A minibinder against the RNA 2',3'-cyclic phosphodiesterase of Aquifex aeolicus

An arginine projects from a strand of the Aquifex aeolicus RNA 2',3'-cyclic phosphodiesterase, offering a partner both a charged tip to pair with and a hydrocarbon stem to lean on. Around it lie other basic residues, threonines and a nonpolar patch. This enzyme is the target of a 90-residue minibinder. All structures and binding outcomes described here come from calculation, and none has been measured.

Target sequence: MKVVRAFVGFFTSKSINEVAERIKKEVDLKIMGKWVEPQNVHMTLQFLGDITEAQAIEVIKNLQEISKKNIPFRIKYKGLGVFPDVKRPRVLWIGVSEGANKLTNLAKEVARLNAKKGIIPKNSKNFVPHVTICRIKSYDRKTLNELLRKYRTVEFGEDEVNKIALISSTLTSVGPIYTVVEEFYLGG

Starting binder: MTITVKAGDVELEVDINVDADGDLDVDVTATKDVKVEQVGNSVHIKLSDDVSVDIFLDPDGDLIIASDGAEEVVIDAAKNGLPSHFIILN

That arginine is the target's Arg135. Along with target Arg5, it forms a salt bridge to binder Asp62, while binder Ile64 and Ile87 lie against it. Each mutant is made from, and compared with, the best design so far, called the template.

The first mutant, His85→Phe, alters a binder loop residue that hydrogen-bonds to target Arg5 and rests on Arg5 and Leu171. The swap is predicted to be tolerated, without gain, and is not kept. The phenyl ring only grazes Leu171, but binder Ser84 settles against Arg5 and may help make up the loss.

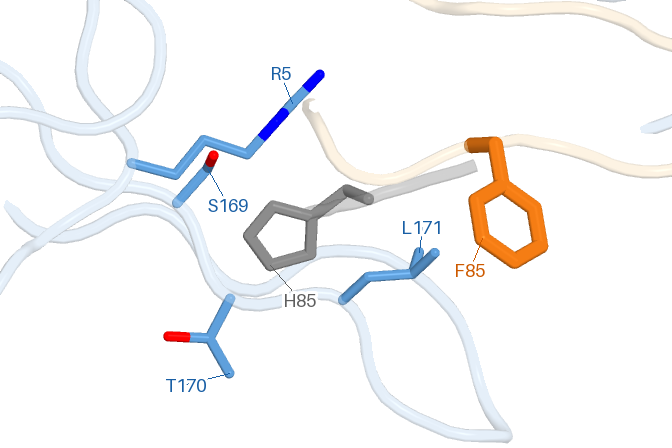
His85→Phe, with the old side chain in gray, the new one in orange, and target Arg5, Ser169, Thr170 and Leu171 in blue. In every panel, a dashed line is a polar contact in that particular model; some don't hold up in repeat predictions, and the text doesn't count them.

The next mutant combines Leu57→Glu, His85→Glu, Phe86→Trp and Leu89→Tyr. Of the old residues, Leu57 has no steady partner, His85 meets target Arg5 and Leu171, Phe86 brushes Leu171, and Leu89 lies on target Lys34 and Lys137. Computed binding goes down. On the target, Glu57 reaches Asn123, Glu85 pairs with Arg5, Trp86 covers Arg5 and Phe47, and Tyr89 hydrogen-bonds to the backbone from Arg135 to Lys137. The whole binder shifts, however, and no single swap can be blamed.

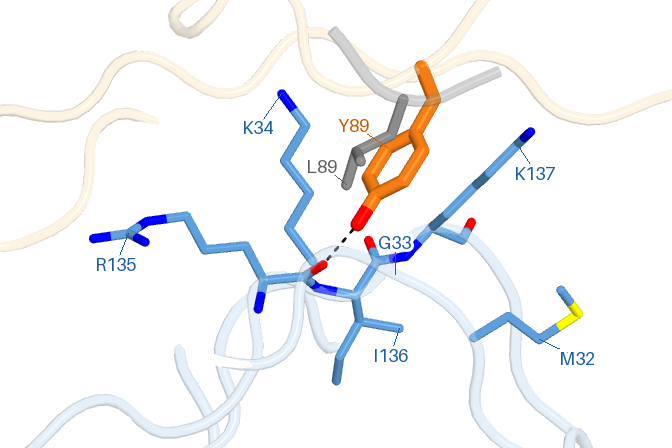
Leu89→Tyr beside target Gly33, Lys34, Arg135, Ile136 and Lys137.

Asp60→Leu replaces a loop carboxylate that hydrogen-bonds to target Thr44, His130 and Thr132. This mutant comes out far behind in the prediction. It cannot be placed reliably on the target, probably because leucine, though similar in shape to aspartate, offers nothing to the hydroxyl and imidazole groups there.

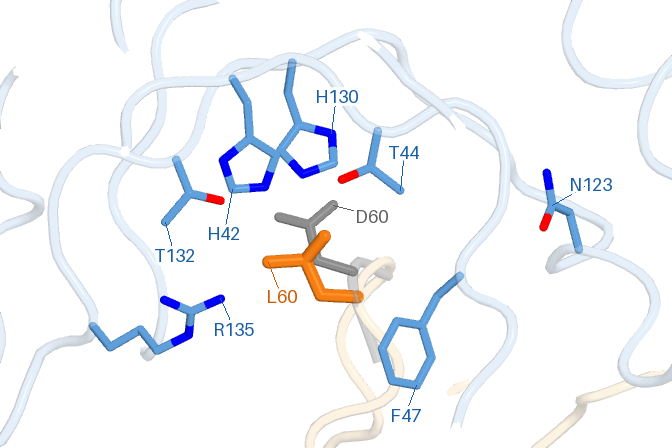
Asp60→Leu among target residues including Thr44, His130, Thr132 and Arg135.

Phe56→Glu changes a strand residue whose ring sits against target Phe83, Pro84, Arg90 and Val91. The swap is predicted to be severely damaging, and no dependable bound arrangement emerges. Although glutamate could in principle pair with Arg90, the likely cost of putting a charge on this largely nonpolar patch, and losing the ring, is much greater.

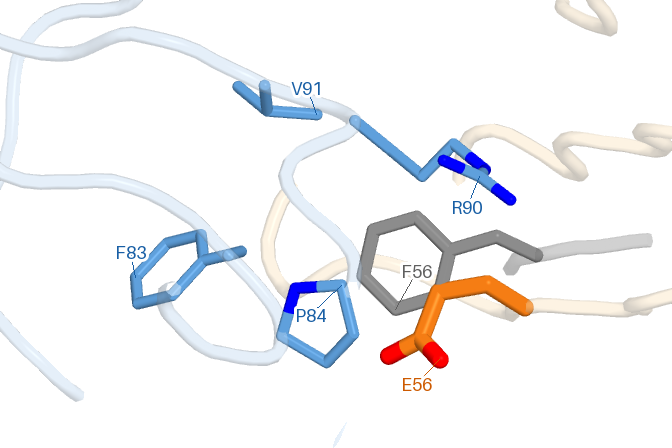
Phe56→Glu with target Phe83, Pro84, Arg90 and Val91.

Asp23→Leu, Ser42→Phe, Asp54→Gln and Ala66→Tyr come together, all on strands. Asp23 has no lasting contact, Ser42 touches target Pro84, and Asp54 and Ala66 meet target Arg90, by a salt bridge and by packing respectively. The prediction puts this mutant behind. Leu23 stays free, Phe42 extends to target Arg88, Gln54 hydrogen-bonds to Arg90, and Tyr66 bonds to the target backbone at Arg90 and Ile136. Losing the Asp54 charge pair, and the hold of binder His44 on Arg88, may outweigh these additions, but the swaps cannot be judged separately.

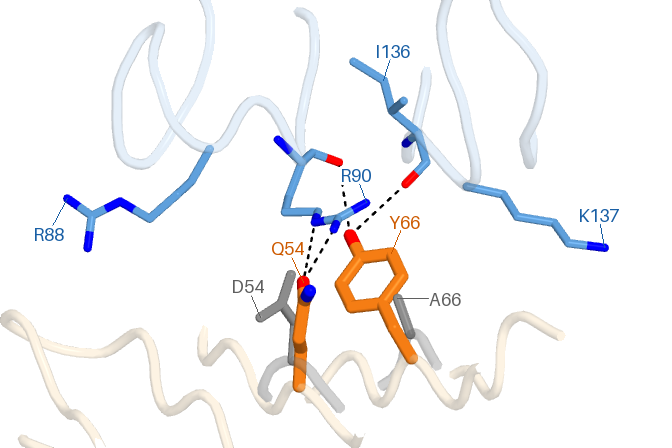
Ala66→Tyr and Asp54→Gln near target Arg88, Arg90, Ile136 and Lys137.

Leu89→Phe acts on the binder's last strand, where leucine contacts target Lys34 and Lys137. Computed binding goes up, and the mutant becomes the template. The ring keeps both lysines and also spreads over target Gly33, Arg135 and Ile136. A broad, flat side chain appears to suit this surface of backbone and long hydrocarbon stems.

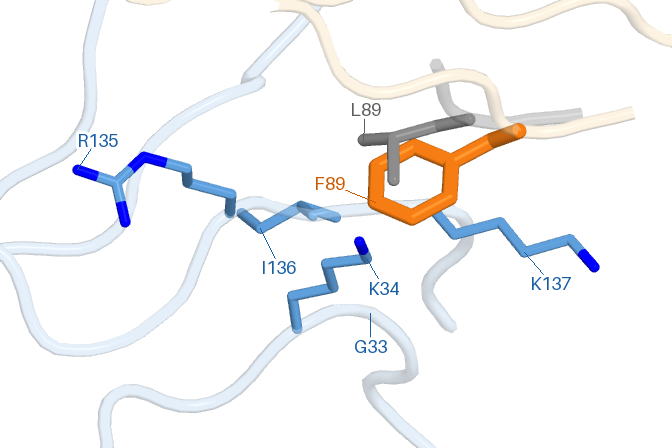
Leu89→Phe with target Gly33, Lys34, Arg135, Ile136 and Lys137.

Asp19→Asn removes the charge from a strand residue with no steady hold on the target. The swap is predicted to be advantageous and is carried forward. Asparagine finds no partner either, so the contacts do not explain the gain.

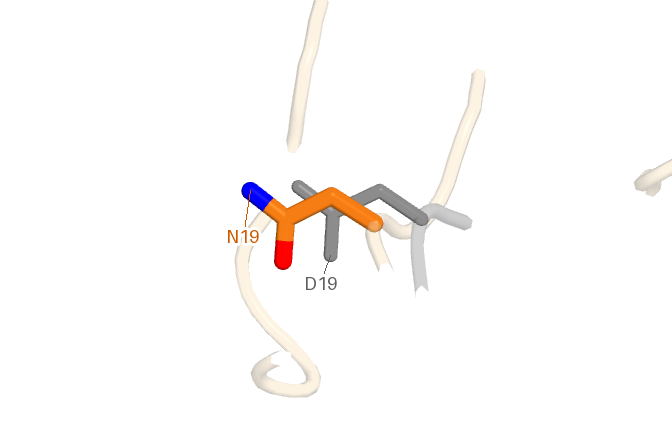
Asp19→Asn, with no target residue near enough to be drawn.

Phe89→Ile exchanges the ring spanning target Gly33, Lys34 and Arg135 to Lys137 for a branched aliphatic group. The mutant comes out behind in the prediction. Isoleucine reaches only Ile136 and Lys137, and elsewhere the binder loses its links from Asp60 to target Thr44 and from Gly61 and Asp62 to target Arg5. The smaller side chain probably covers too little of the surface.

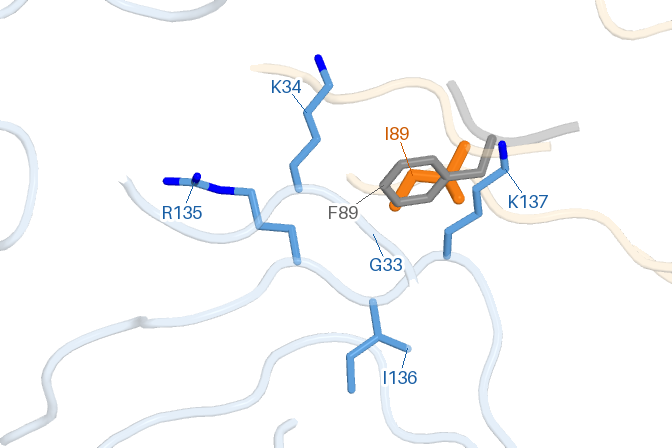
Phe89→Ile with target Gly33, Lys34, Arg135, Ile136 and Lys137.

Asn90→Glu alters the binder's terminal residue, whose backbone hydrogen-bonds to target Lys137. Computed binding stays about level, and the template stands. Glutamate hardly meets the lysine, perhaps because a chain end is too mobile to hold a salt bridge.

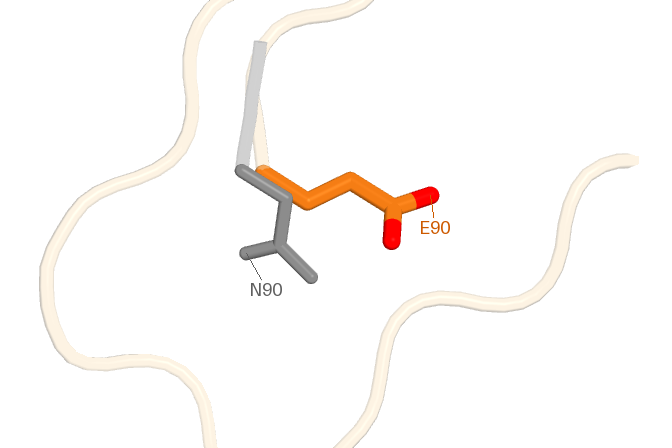
Asn90→Glu, with no target residue within drawing range.

Ser42→Ile enlarges a small strand residue lying on target Pro84. Computed binding goes down sharply. Isoleucine keeps Pro84 and adds target Arg88, yet target Arg5 loses its salt bridge with binder Asp62 and its packing with His85. Bulk here may disturb how the binder sits, which would also fit the earlier mutant containing Phe42.

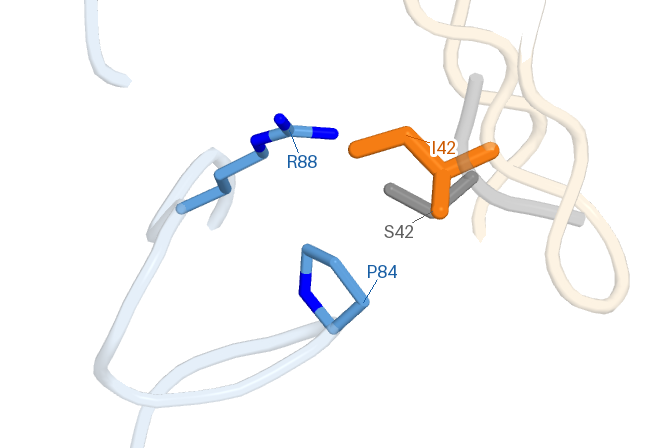
Ser42→Ile beside target Pro84 and Arg88.

Another mutant joins Val18→Ala, Val39→Asp, His44→Phe and Ile88→Leu. Among these strand residues only His44 steadily touches the target, at Arg88. The combination comes out ahead in the prediction and is the new template. Phe44 stays on Arg88, Ala18 and Leu88 have no steady partners, and Asp39 sits near the like charge of target Asp85. A phenyl ring against arginine is plausible chemistry for a gain, but the credit belongs to the set.

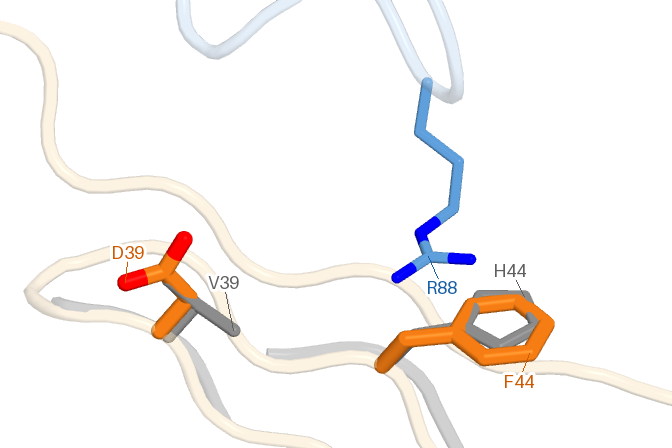
His44→Phe and Val39→Asp with target Arg88.

Ala66→Ser adds a hydroxyl to a strand residue that now only skims target Arg90. The swap is predicted to be damaging. Serine engages Arg90 no further, while binder Phe56 loses target Val91 and Ile64 loses Arg90. The cost seems to lie in looser packing nearby.

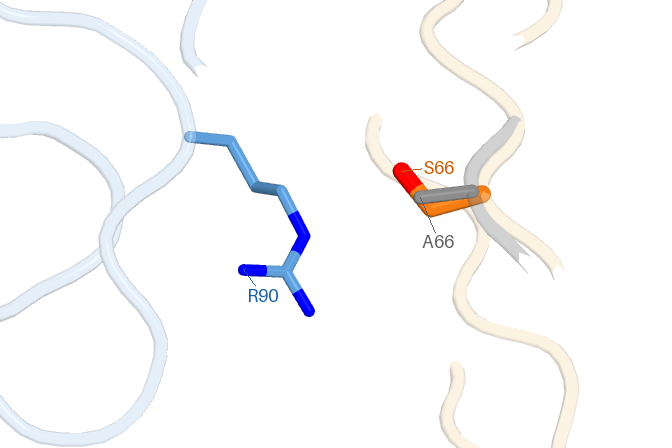
Ala66→Ser next to target Arg90.

Phe89→Tyr adds a hydroxyl to the ring covering target Gly33, Lys34 and Arg135 to Lys137. The two designs come out even in the prediction, so phenylalanine stays. Tyrosine still rests on Ile136 and Lys137 and hydrogen-bonds to the backbone of Lys34 and Arg135, apparently trading some packing for polar contacts of similar worth.

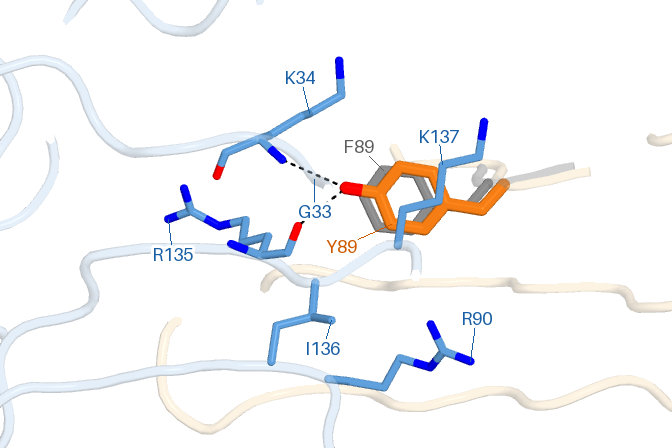
Phe89→Tyr with target Gly33, Lys34, Arg90, Arg135, Ile136 and Lys137.

His85→Trp returns to the loop histidine that bonds to target Arg5 and leans on Leu171. Computed binding changes little, and histidine is retained. The indole lies on both residues and reaches target Pro176, but the hydrogen bond is gone. Extra surface may simply offset the missing bond.

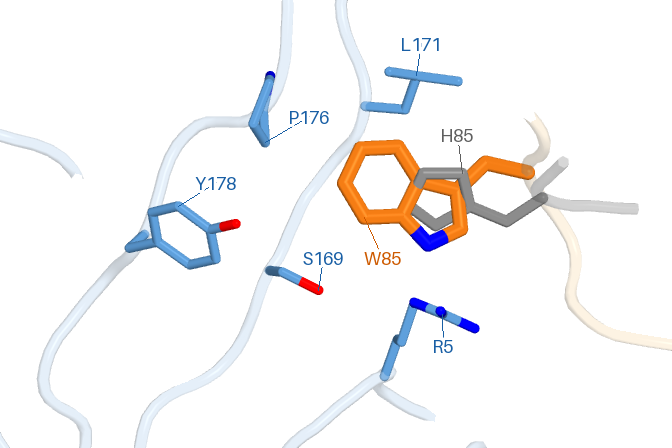
His85→Trp among target Arg5, Ser169, Leu171, Pro176 and Tyr178.

Ile87→Asp puts a charge at a strand position resting on target Lys34 and Arg135. It is predicted to be tolerated but is not adopted. Aspartate forms salt bridges with both, while binder Asp62 gives up its own bridge to Arg135. The carboxylates may be competing for that arginine, leaving little net benefit.

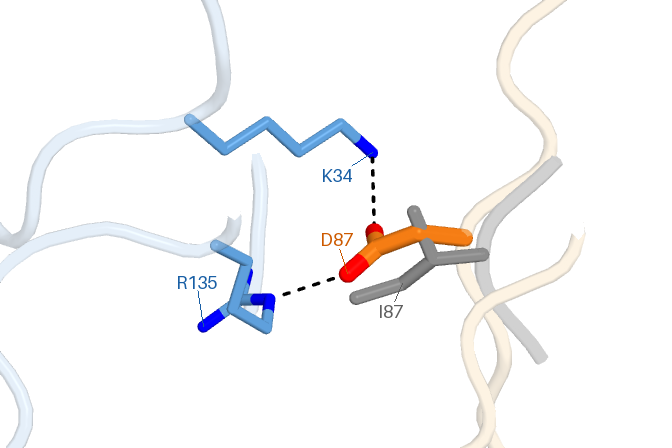
Ile87→Asp with target Lys34 and Arg135.

Asp62→Glu lengthens the strand carboxylate that pairs with target Arg5 and Arg135. The mutant comes out slightly ahead in the prediction and becomes the template. Glutamate keeps the bridge to Arg5 and lies along Arg135, which now pairs with binder Asp58 and Asp60. Asp60 also regains a hydrogen bond to target Thr44. The added reach may let these acids share the arginines a little better.

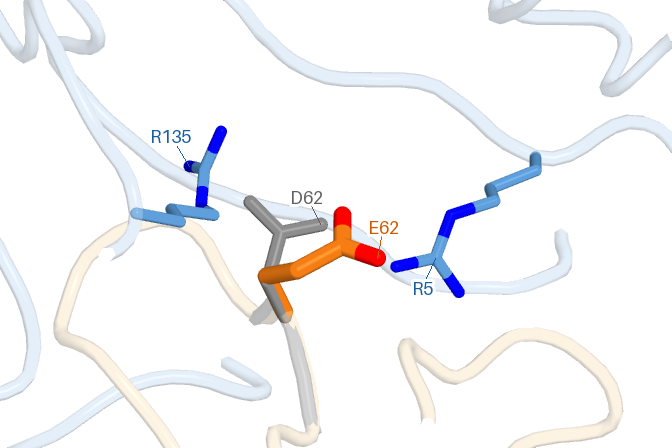
Asp62→Glu with target Arg5 and Arg135.

Ala20→Tyr enlarges a loop residue in faint contact with target Ile120. The prediction is essentially unchanged, as is the template. Tyrosine settles on target Ile120 and Lys122, but binder Asp60 loses target Thr44 and Ile87 leaves Arg135. Gains at the rim may be cancelled by these losses.

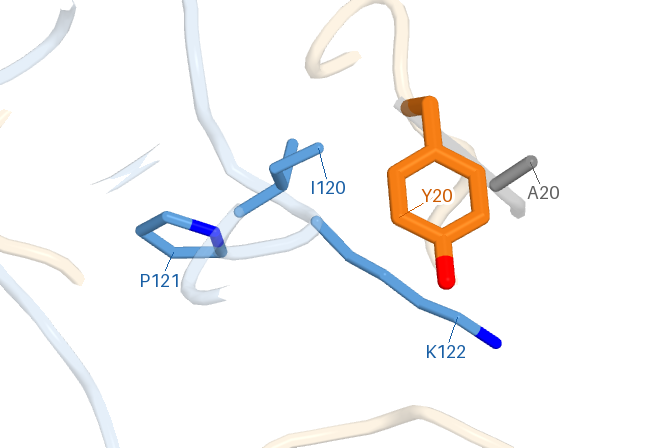
Ala20→Tyr beside target Ile120, Pro121 and Lys122.

Lys32→Glu, Phe44→His, Lys79→Glu and Phe89→Ile are made together. The binder's two loop lysines have no steady contacts, Phe44 rests on target Arg88, and Phe89 covers the surface around target Lys34 and Ile136. Computed binding goes far down, and the binder has no trustworthy position from which to read contacts. Ile89 is unfavorable alone in an earlier template and probably contributes, but the shares of the other swaps are unknown.

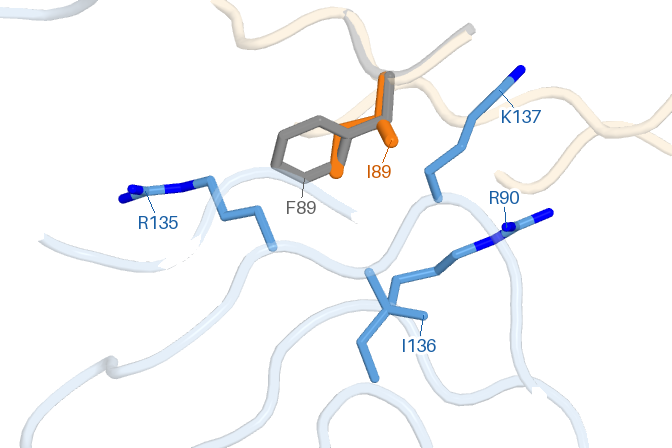
Phe89→Ile, with the old binder laid onto the new pose, near target Arg90, Arg135, Ile136 and Lys137.

Asp23→Tyr replaces a strand residue that just reaches target Lys125. The swap is predicted to be tolerated and is not kept. The ring lies along the lysine, and the backbone of binder Asp21 bonds to target Ser124. These contacts may be too exposed to add much.

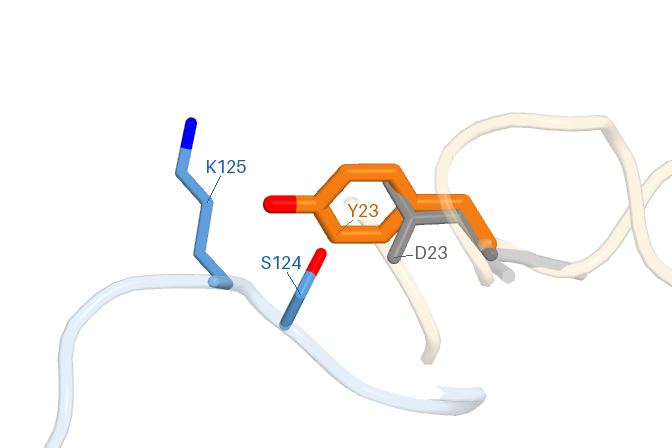
Asp23→Tyr with target Ser124 and Lys125.

The best design overall carries Val18→Ala, Asp19→Asn, Val39→Asp, His44→Phe, Asp62→Glu, Ile88→Leu and Leu89→Phe. It comes out far ahead of the start in the prediction, and its interface is modelled with confidence.

Final binder: MTITVKAGDVELEVDINANADGDLDVDVTATKDVKVEQDGNSVFIKLSDDVSVDIFLDPDGELIIASDGAEEVVIDAAKNGLPSHFILFN

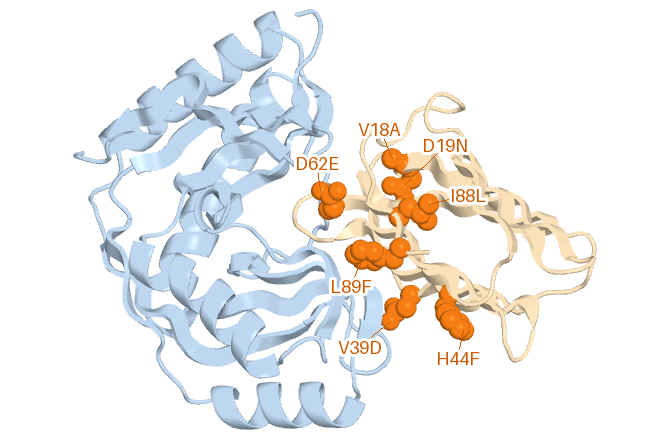
The whole final complex, with the target in pale blue, the binder in pale orange, and side chains that differ from the start as orange spheres.

Against this target, the predictions favor a cluster of acids flanked by aromatic rings. Binder position 60 calls for aspartate facing target Thr44, His130 and Thr132, with Asp58 and an acid at 62, marginally better as glutamate, serving target Arg135 and Arg5. Position 56 calls for phenylalanine on the patch around target Phe83 and Val91, and position 89 for phenylalanine or tyrosine across target Ile136 and Lys137. Binder Phe44 is supported only as part of a group, and Asn19 helps for no visible reason.

The predictions disfavor a nonpolar replacement at binder position 60, an acid at 56, bulk at 42, serine at 66 and isoleucine at 89. Positions 20, 23, 85, 87 and 90 accept the single swaps tried without improving, so an added contact is best weighed against whatever it displaces.